# Side-chain changes in a minibinder against pneumococcal DprA

How can a small protein grip a surface that mixes charge with exposed hydrophobic groups? The site on DNA processing protein DprA of Streptococcus pneumoniae is rich in aspartate and glutamate, interspersed with leucines and aromatic residues. A binder must cover the nonpolar patches without stranding carboxylates away from water or polar partners. All structures here are computed, and every statement about binding is a prediction drawn from a modelled interface, not a measurement.

Target sequence: MKITNYEIYKLKKSGLTNQQILKVLEYGENVDQELLLGDIADISGCRNPAVFMERYFQIDDAHLSKEFQKFPSFSILDDCYPWDLSEIYDAPVLLFYKGNLDLLKFPKVAVVGSRACSKQGAKSVEKVIQGLENELVIVSGLAKGIDTAAHMAALQNGGKTIAVIGTGLDVFYPKANKRLQDYIGNDHLVLSEYGPGEQPLKFHFPARNRIIAGLCRGVIVAEAKMRSGSLITCERAMEEGRDVFAIPGSILDGLSDGCHHLIQEGAKLVTSGQDVLAEFEF

Starting 90-residue binder: MKEEMREVARLLKEGANLTVEVGANSIILRLVRPSGEVRIIEVPAKNAGRFFGVILENHKKSKVEVRILDPSNPSLYVMVRRFERQLARS

Predicted structure:
């Protein structure tokens, strides 16, 4: 069979993991022939080939194809797939999108931080983003708090933004950000690893965060606590050789302790957009 | 690595020609300036994609040649084929 974006989606629905599908895609690029379903099962290394093949045969292609076509998508094989993203651990093999895919071609910086941010944290993010002078596309996750502040700052400054979400593109989470998601999807770009109708599950959000950071040469962090998902995201980005730009905060409230930890580990302390732009000179 | 990516971008903007030699575990970037000066950078396979992105953004004044010396790394080979297709369109 030919491994198209639809076929990737069908393999996911048949129970193959992202890594198992990656093995099949890598093998398929090295051979000049169509793969049989049995070959796919073997190459993927799936634990229960018979179960996988049964699920695959039970899929109603007419129904699944209609679902797949609800939103456009691109795969790790497509030329539009960002080079920075292709190198991360567990790189997404398929992404659905709404909006302008050409935004992926511009230099990008991620913004991460607490969902329960202070007013000062939100204003600090706004100040840094304003100082970027719209030179960088702002990438964040549409979560409450710092994510929302980052998207709003980019939009209010007349810049560009990309949202990466942990749900199907037709599912709005948090509900308070429905209007913001719709706006970004119409005039900017929303990306999701999740198919139509997929609901927000807790493990979706750490997985989504890898994509936010992986799209970008650098990550701005504000108000990350110790042992937070934002701290983990930044530590991973530093290990990958990406820049981490930490906005400092008060030592009294603990809200920025993770940011301070990152600075102590080599992240750049930033107080302005110019501090960030200095590291993007190519 | 960041400093090496900046160096590659600068050399390509200045018109250096590039040969990308693809091995099993790395690529070798051989940049030859108009003066004849040679700069050689070895990039681990896991980082090659970022360099391919930098090259595609900056090669307008340059000739880029790809030489596949060892095609045995499937992940690297997929990225190299993507890179070659995008070079051909530019």

All changes are in the binder, and each variant is built on and compared with the running best, initially the starting design.

## 1. p.Arg82Phe/p.Gln86Asn

Predicted affinity is much lower with this pair of helix 3 changes. In the starting design, binder Arg82 lies against target Tyr81 and Trp83 and hydrogen-bonds to the Tyr81 backbone, while binder Gln86 bonds to the backbone of target Asp79. Phenylalanine cannot donate that bond and asparagine has less reach. Either could matter, but the variant cannot be placed reliably on the target.

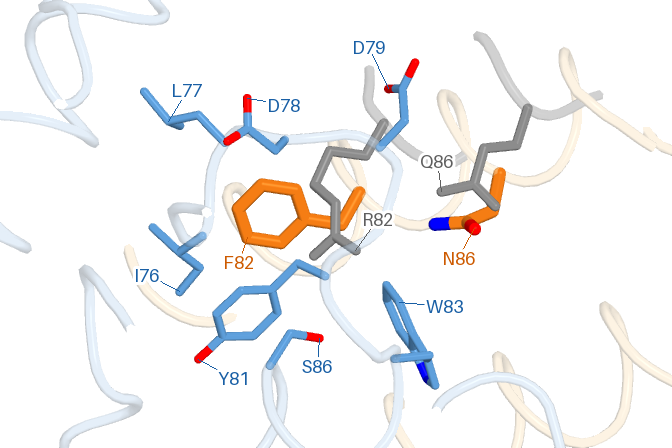
The p.Arg82Phe/p.Gln86Asn changes near target Asp79, Tyr81 and Trp83, with old side chains gray, new ones orange and target residues blue. Only one of the repeated predictions is pictured each time, with dashes for its possible hydrogen bonds; the text goes by what most predictions agree on, which may be fewer bonds.

## 2. p.Arg50His/p.Val78Ile

Predicted affinity is essentially unchanged. In binder helix 2, Arg50 forms salt bridges with target Asp84 and Glu87; histidine substitutes hydrogen bonds and also engages target Arg217. In helix 3, Val78 touches target Glu29, whereas the larger isoleucine reaches Leu22, Leu25, Glu26 and Leu77. A loss and a gain may cancel. The starting design is retained.

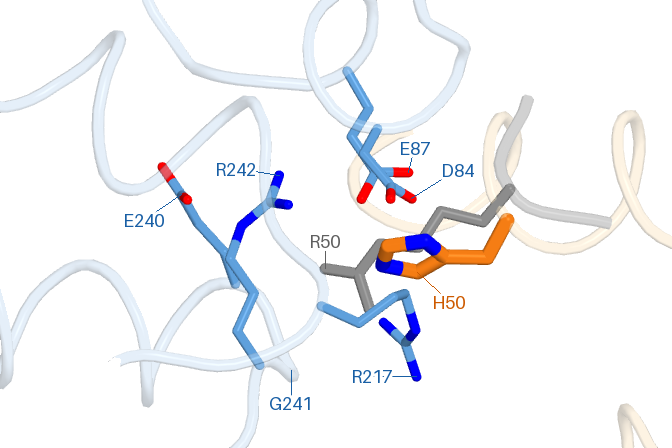
The p.Arg50His change among target Asp84, Glu87 and Arg217.

## 3. p.Ser75Pro

This single change lowers predicted affinity. Binder Ser75, early in helix 3, hydrogen-bonds to target Glu26. Proline has no hydroxyl and restricts the backbone, so it may remove a contact without compensation, although no dependable pose is available to check this.

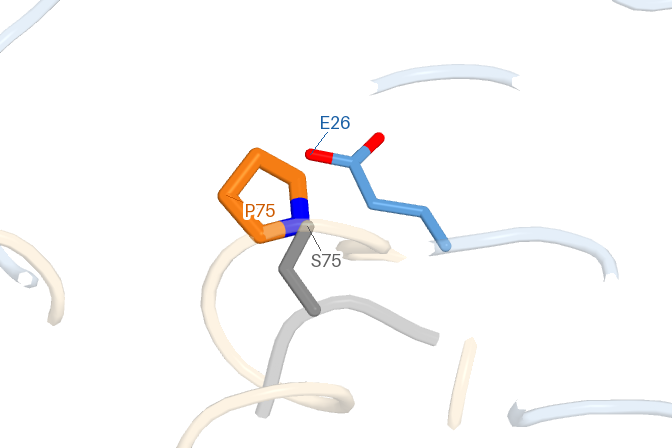
The p.Ser75Pro change beside target Glu26.

## 4. p.Arg50Lys/p.Gln86His

The pair leaves predicted affinity about level. Binder Lys50 keeps arginine's hydrogen bond to the target Glu240 backbone but loses the salt bridges with Asp84 and Glu87. Binder His86 leaves target Asp79 to bond with the Tyr81 backbone and rest against Trp83, perhaps offsetting that loss. Neither change is kept.

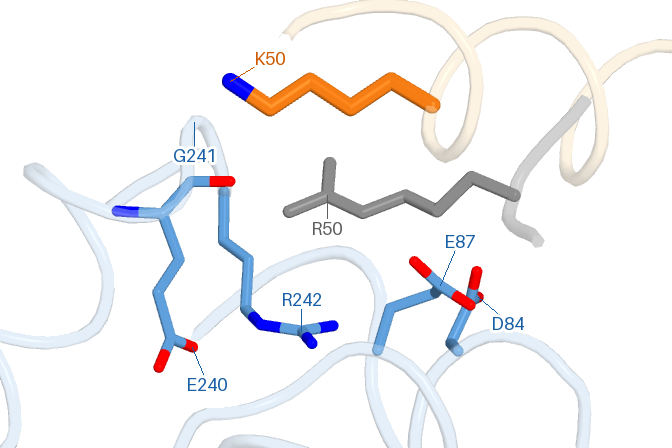
The p.Arg50Lys change near target Asp84, Glu87 and Glu240.

## 5. p.Ser75Pro/p.Val78Ile

Predicted affinity is higher, and this variant becomes the running best. Binder Pro75 gives up the bond to target Glu26 and only grazes Leu22. Binder Ile78 moves from target Glu29 to nestle against Leu22, Leu25, Glu26 and Ile76, a largely aliphatic patch suited to a branched hydrocarbon. Binder Arg82 also gains contacts with target Leu77 and the Asp78 backbone. Since proline alone was unfavorable, isoleucine appears to make the difference, at least in this combination.

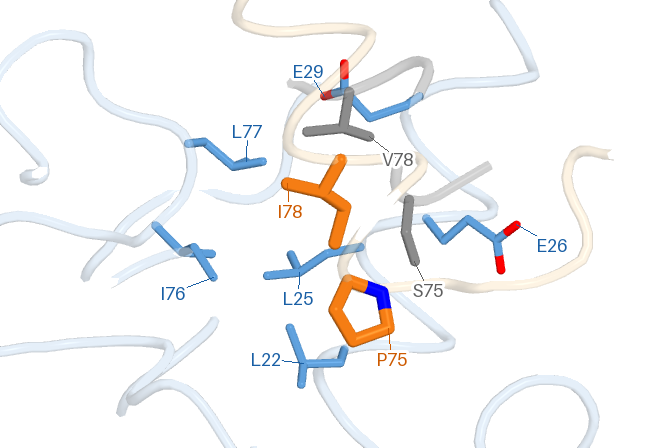
The p.Ser75Pro/p.Val78Ile changes facing target Leu22, Leu25, Glu26 and Ile76.

## 6. p.Pro71Tyr/p.Arg81His

A large drop in predicted affinity follows. Binder Pro71, in the loop before helix 3, brushes target Glu26, and binder Arg81 lies against Glu29. Tyrosine may disturb the loop, while the shorter, mostly neutral histidine may suit the acidic surface less well. With no trustworthy pose, both explanations remain conjecture.

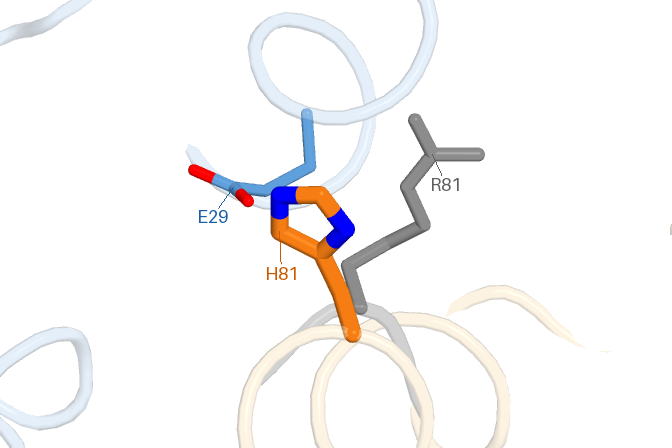
The p.Arg81His change next to target Glu29.

## 7. p.Arg50His

On its own, this change gives much lower predicted affinity. In the running best, binder Arg50 forms a salt bridge with target Glu87 and hydrogen-bonds to the backbones of Glu240 and Gly241. Histidine bonds to Asp84 and Glu87 but no longer reaches that backbone. Here the exchange seems a poor one, despite removing a positive charge near target Arg242.

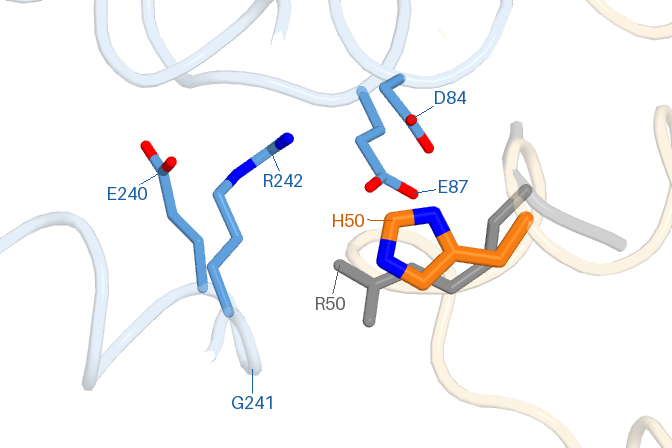
The p.Arg50His change with target Asp84, Glu87, Glu240 and Gly241.

## 8. p.Pro74Asn/p.Gln86His

Predicted affinity is lower for this pair. Binder Pro74 rests against target Lys23 and Glu26 near the start of helix 3, but asparagine finds no lasting partner. Position 86 trades target Asp79 for Trp83. The whole binder shifts, and its Gly49 and Arg50 lose bonds to target Glu87. Because His86 was tolerated in variant 4, losing proline is a plausible, though unisolated, cause.

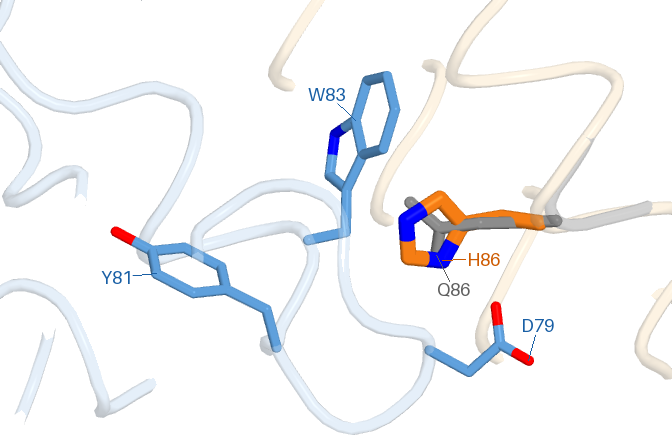
The p.Gln86His change near target Asp79, Tyr81 and Trp83, with the old binder laid onto the new pose.

## 9. p.Arg50Ala

Predicted affinity falls steeply. Binder Ala50 preserves the main-chain hydrogen bond to target Glu87, but the salt bridge and the bonds to the Glu240 and Gly241 backbones disappear. The main chain alone thus seems insufficient at this polar spot.

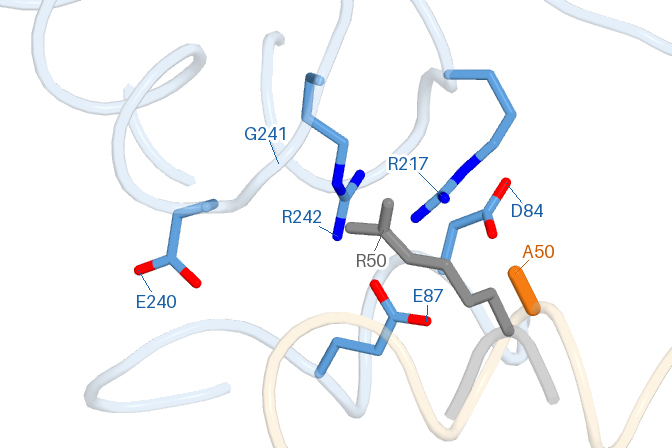
The p.Arg50Ala change near target Glu87, Glu240 and Gly241.

## 10. p.Gly49Trp/p.Pro71Asn

This variant has far lower predicted affinity and no reliable placement. Binder Gly49, in helix 2, approaches closely enough for its backbone to hydrogen-bond to target Glu87, so a bulky indole probably does not fit. Replacing binder Pro71, which only skims target Glu26, could also loosen the loop.

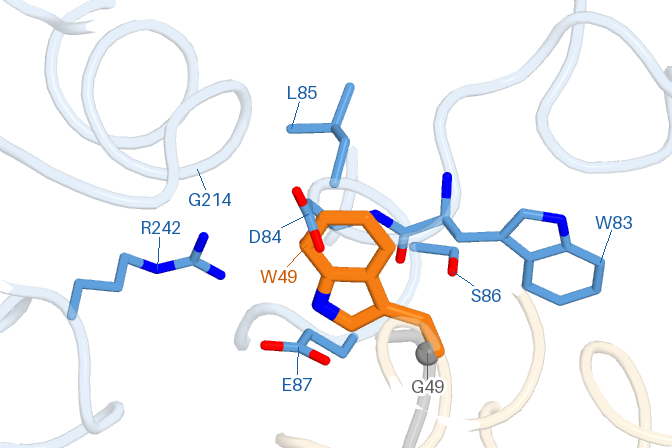
The p.Gly49Trp change near target Trp83, Ser86 and Glu87, with the variant laid onto the earlier design's pose.

## 11. p.Gly49Asp/p.Arg85Gln

Predicted affinity is again much lower. Aspartate at binder position 49 would bring both bulk and negative charge toward target Glu87. In helix 3, binder Arg85 forms a salt bridge with target Glu29 and bonds to the Leu77 backbone; neutral glutamine cannot maintain the ion pair. The pose is too uncertain to apportion the loss.

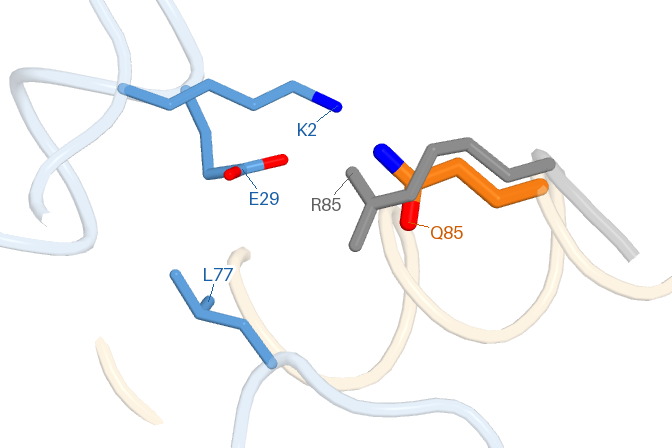
The p.Arg85Gln change near target Glu29 and Leu77, with the variant laid onto the earlier design's pose.

## 12. p.Arg50His/p.Asn58Lys

Together these changes yield higher predicted affinity, and both enter the running best. Binder His50 gives up arginine's salt bridge and its bonds to target Glu240 and Gly241. It instead hydrogen-bonds to Asp84 and lies against Arg217, keeping the main-chain bond to Glu87. Position 58, also in helix 2, makes no persistent target contact as either asparagine or lysine. Yet lysine is all that distinguishes this design from variant 7. It may restore positive charge or influence the helix, but the contacts do not explain its effect.

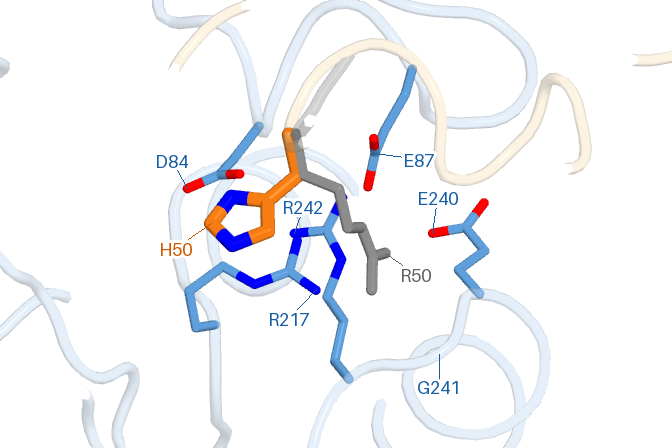
The p.Arg50His change among target Asp84, Glu87 and Arg217.

## 13. p.Tyr77Met

Predicted affinity is higher with methionine, which is carried forward. Binder Tyr77, in helix 3, spreads across target Glu26, Glu29 and Asn30 and hydrogen-bonds to Asn30. Methionine touches only Glu26, while binder Pro75 now settles against target Leu22. A slimmer, flexible side chain may let the helix seat better, outweighing the lost contacts.

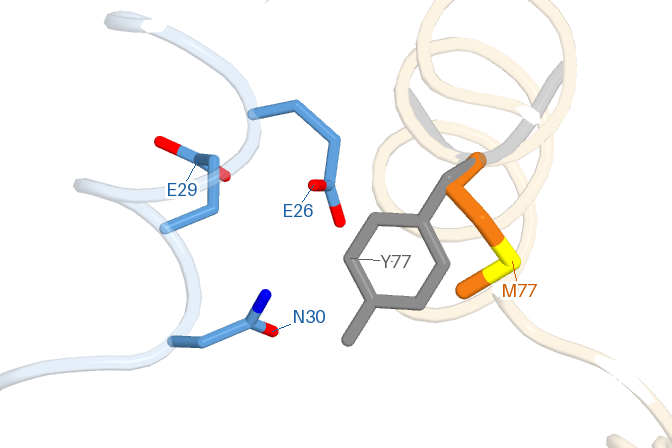
The p.Tyr77Met change beside target Glu26, Glu29 and Asn30.

## 14. p.Met77Ser/p.Gln86Leu

The pair lowers predicted affinity and is set aside. Binder position 77 still touches target Glu26, position 86 still touches Asp79, and binder Arg85 even gains a salt bridge with Asp79, so the contacts offer no clear explanation. Serine may cover too little surface, or leucine may be a poor neighbor for a carboxylate.

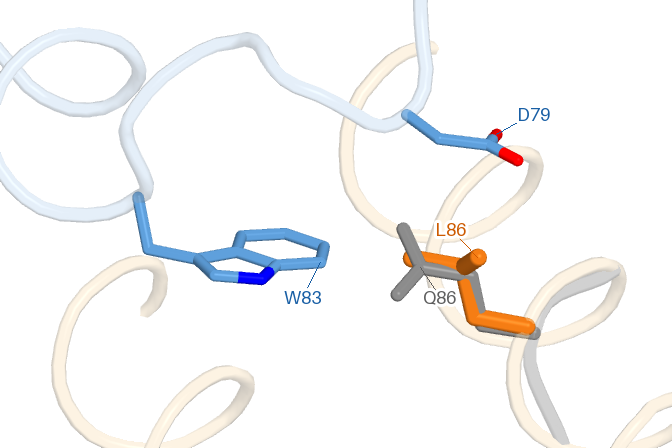
The p.Gln86Leu change near target Asp79 and Trp83.

## 15. p.Met79Trp/p.Arg89His

A much lower predicted affinity results. In helix 3, binder Met79 fits against target Trp83, Ser86 and Glu87; tryptophan exchanges Glu87 for Ile76. Binder His89 loses arginine's salt bridge with target Asp79. Binder Pro75 and Met77 also lose their packing, suggesting that the indole displaces the helix, though the two changes are not separated.

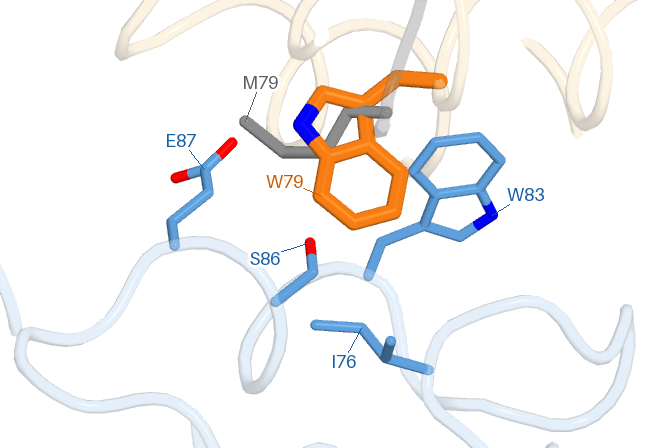
The p.Met79Trp change among target Ile76, Trp83, Ser86 and Glu87.

## What the predictions favor

The best design is variant 13, carrying p.Arg50His/p.Asn58Lys/p.Ser75Pro/p.Tyr77Met/p.Val78Ile. Its interface is confidently modelled, and its predicted affinity is much higher than that of the starting design.

Final sequence: MKEEMREVARLLKEGANLTVEVGANSIILRLVRPSGEVRIIEVPAKNAGHFFGVILEKHKKSKVEVRILDPSNPPLMIMVRRFERQLARS

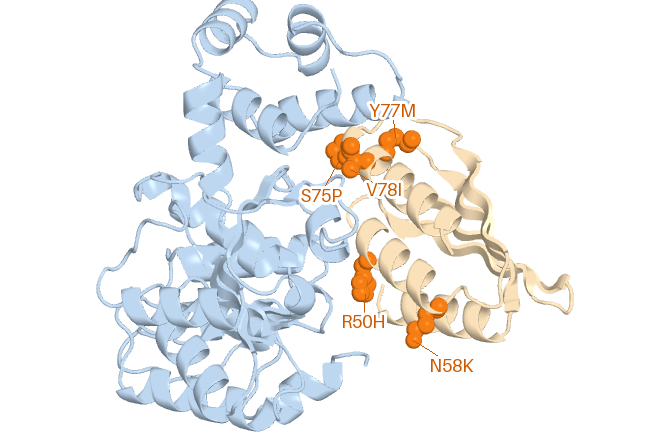
The final complex, with the target pale blue, the binder pale orange and side chains that differ from the start as orange spheres.

The predictions favor a nonpolar core with a polar rim. On helix 3, binder Ile78 covers the patch around target Leu22 and Leu25, flanked by Pro74, Pro75 and a flexible Met77. Binder Met79 and Arg82 surround target Trp83, together with Phe52 and Leu56, which were never varied. At the rim, long hydrogen-bond donors suit the target's carboxylates and backbone: binder Arg82, Arg85, Gln86 and Arg89, with the untested Lys2 and Arg6 forming further salt bridges.

On helix 2, the predictions favor glycine at position 49 and a polar side chain at 50, either arginine or histidine accompanied by Lys58. They disfavor alanine at 50, and Pro75 without Ile78. On the weaker evidence of paired changes, they also argue against enlarging positions 49 or 79, replacing Pro71 or Pro74, and removing the arginines of helix 3.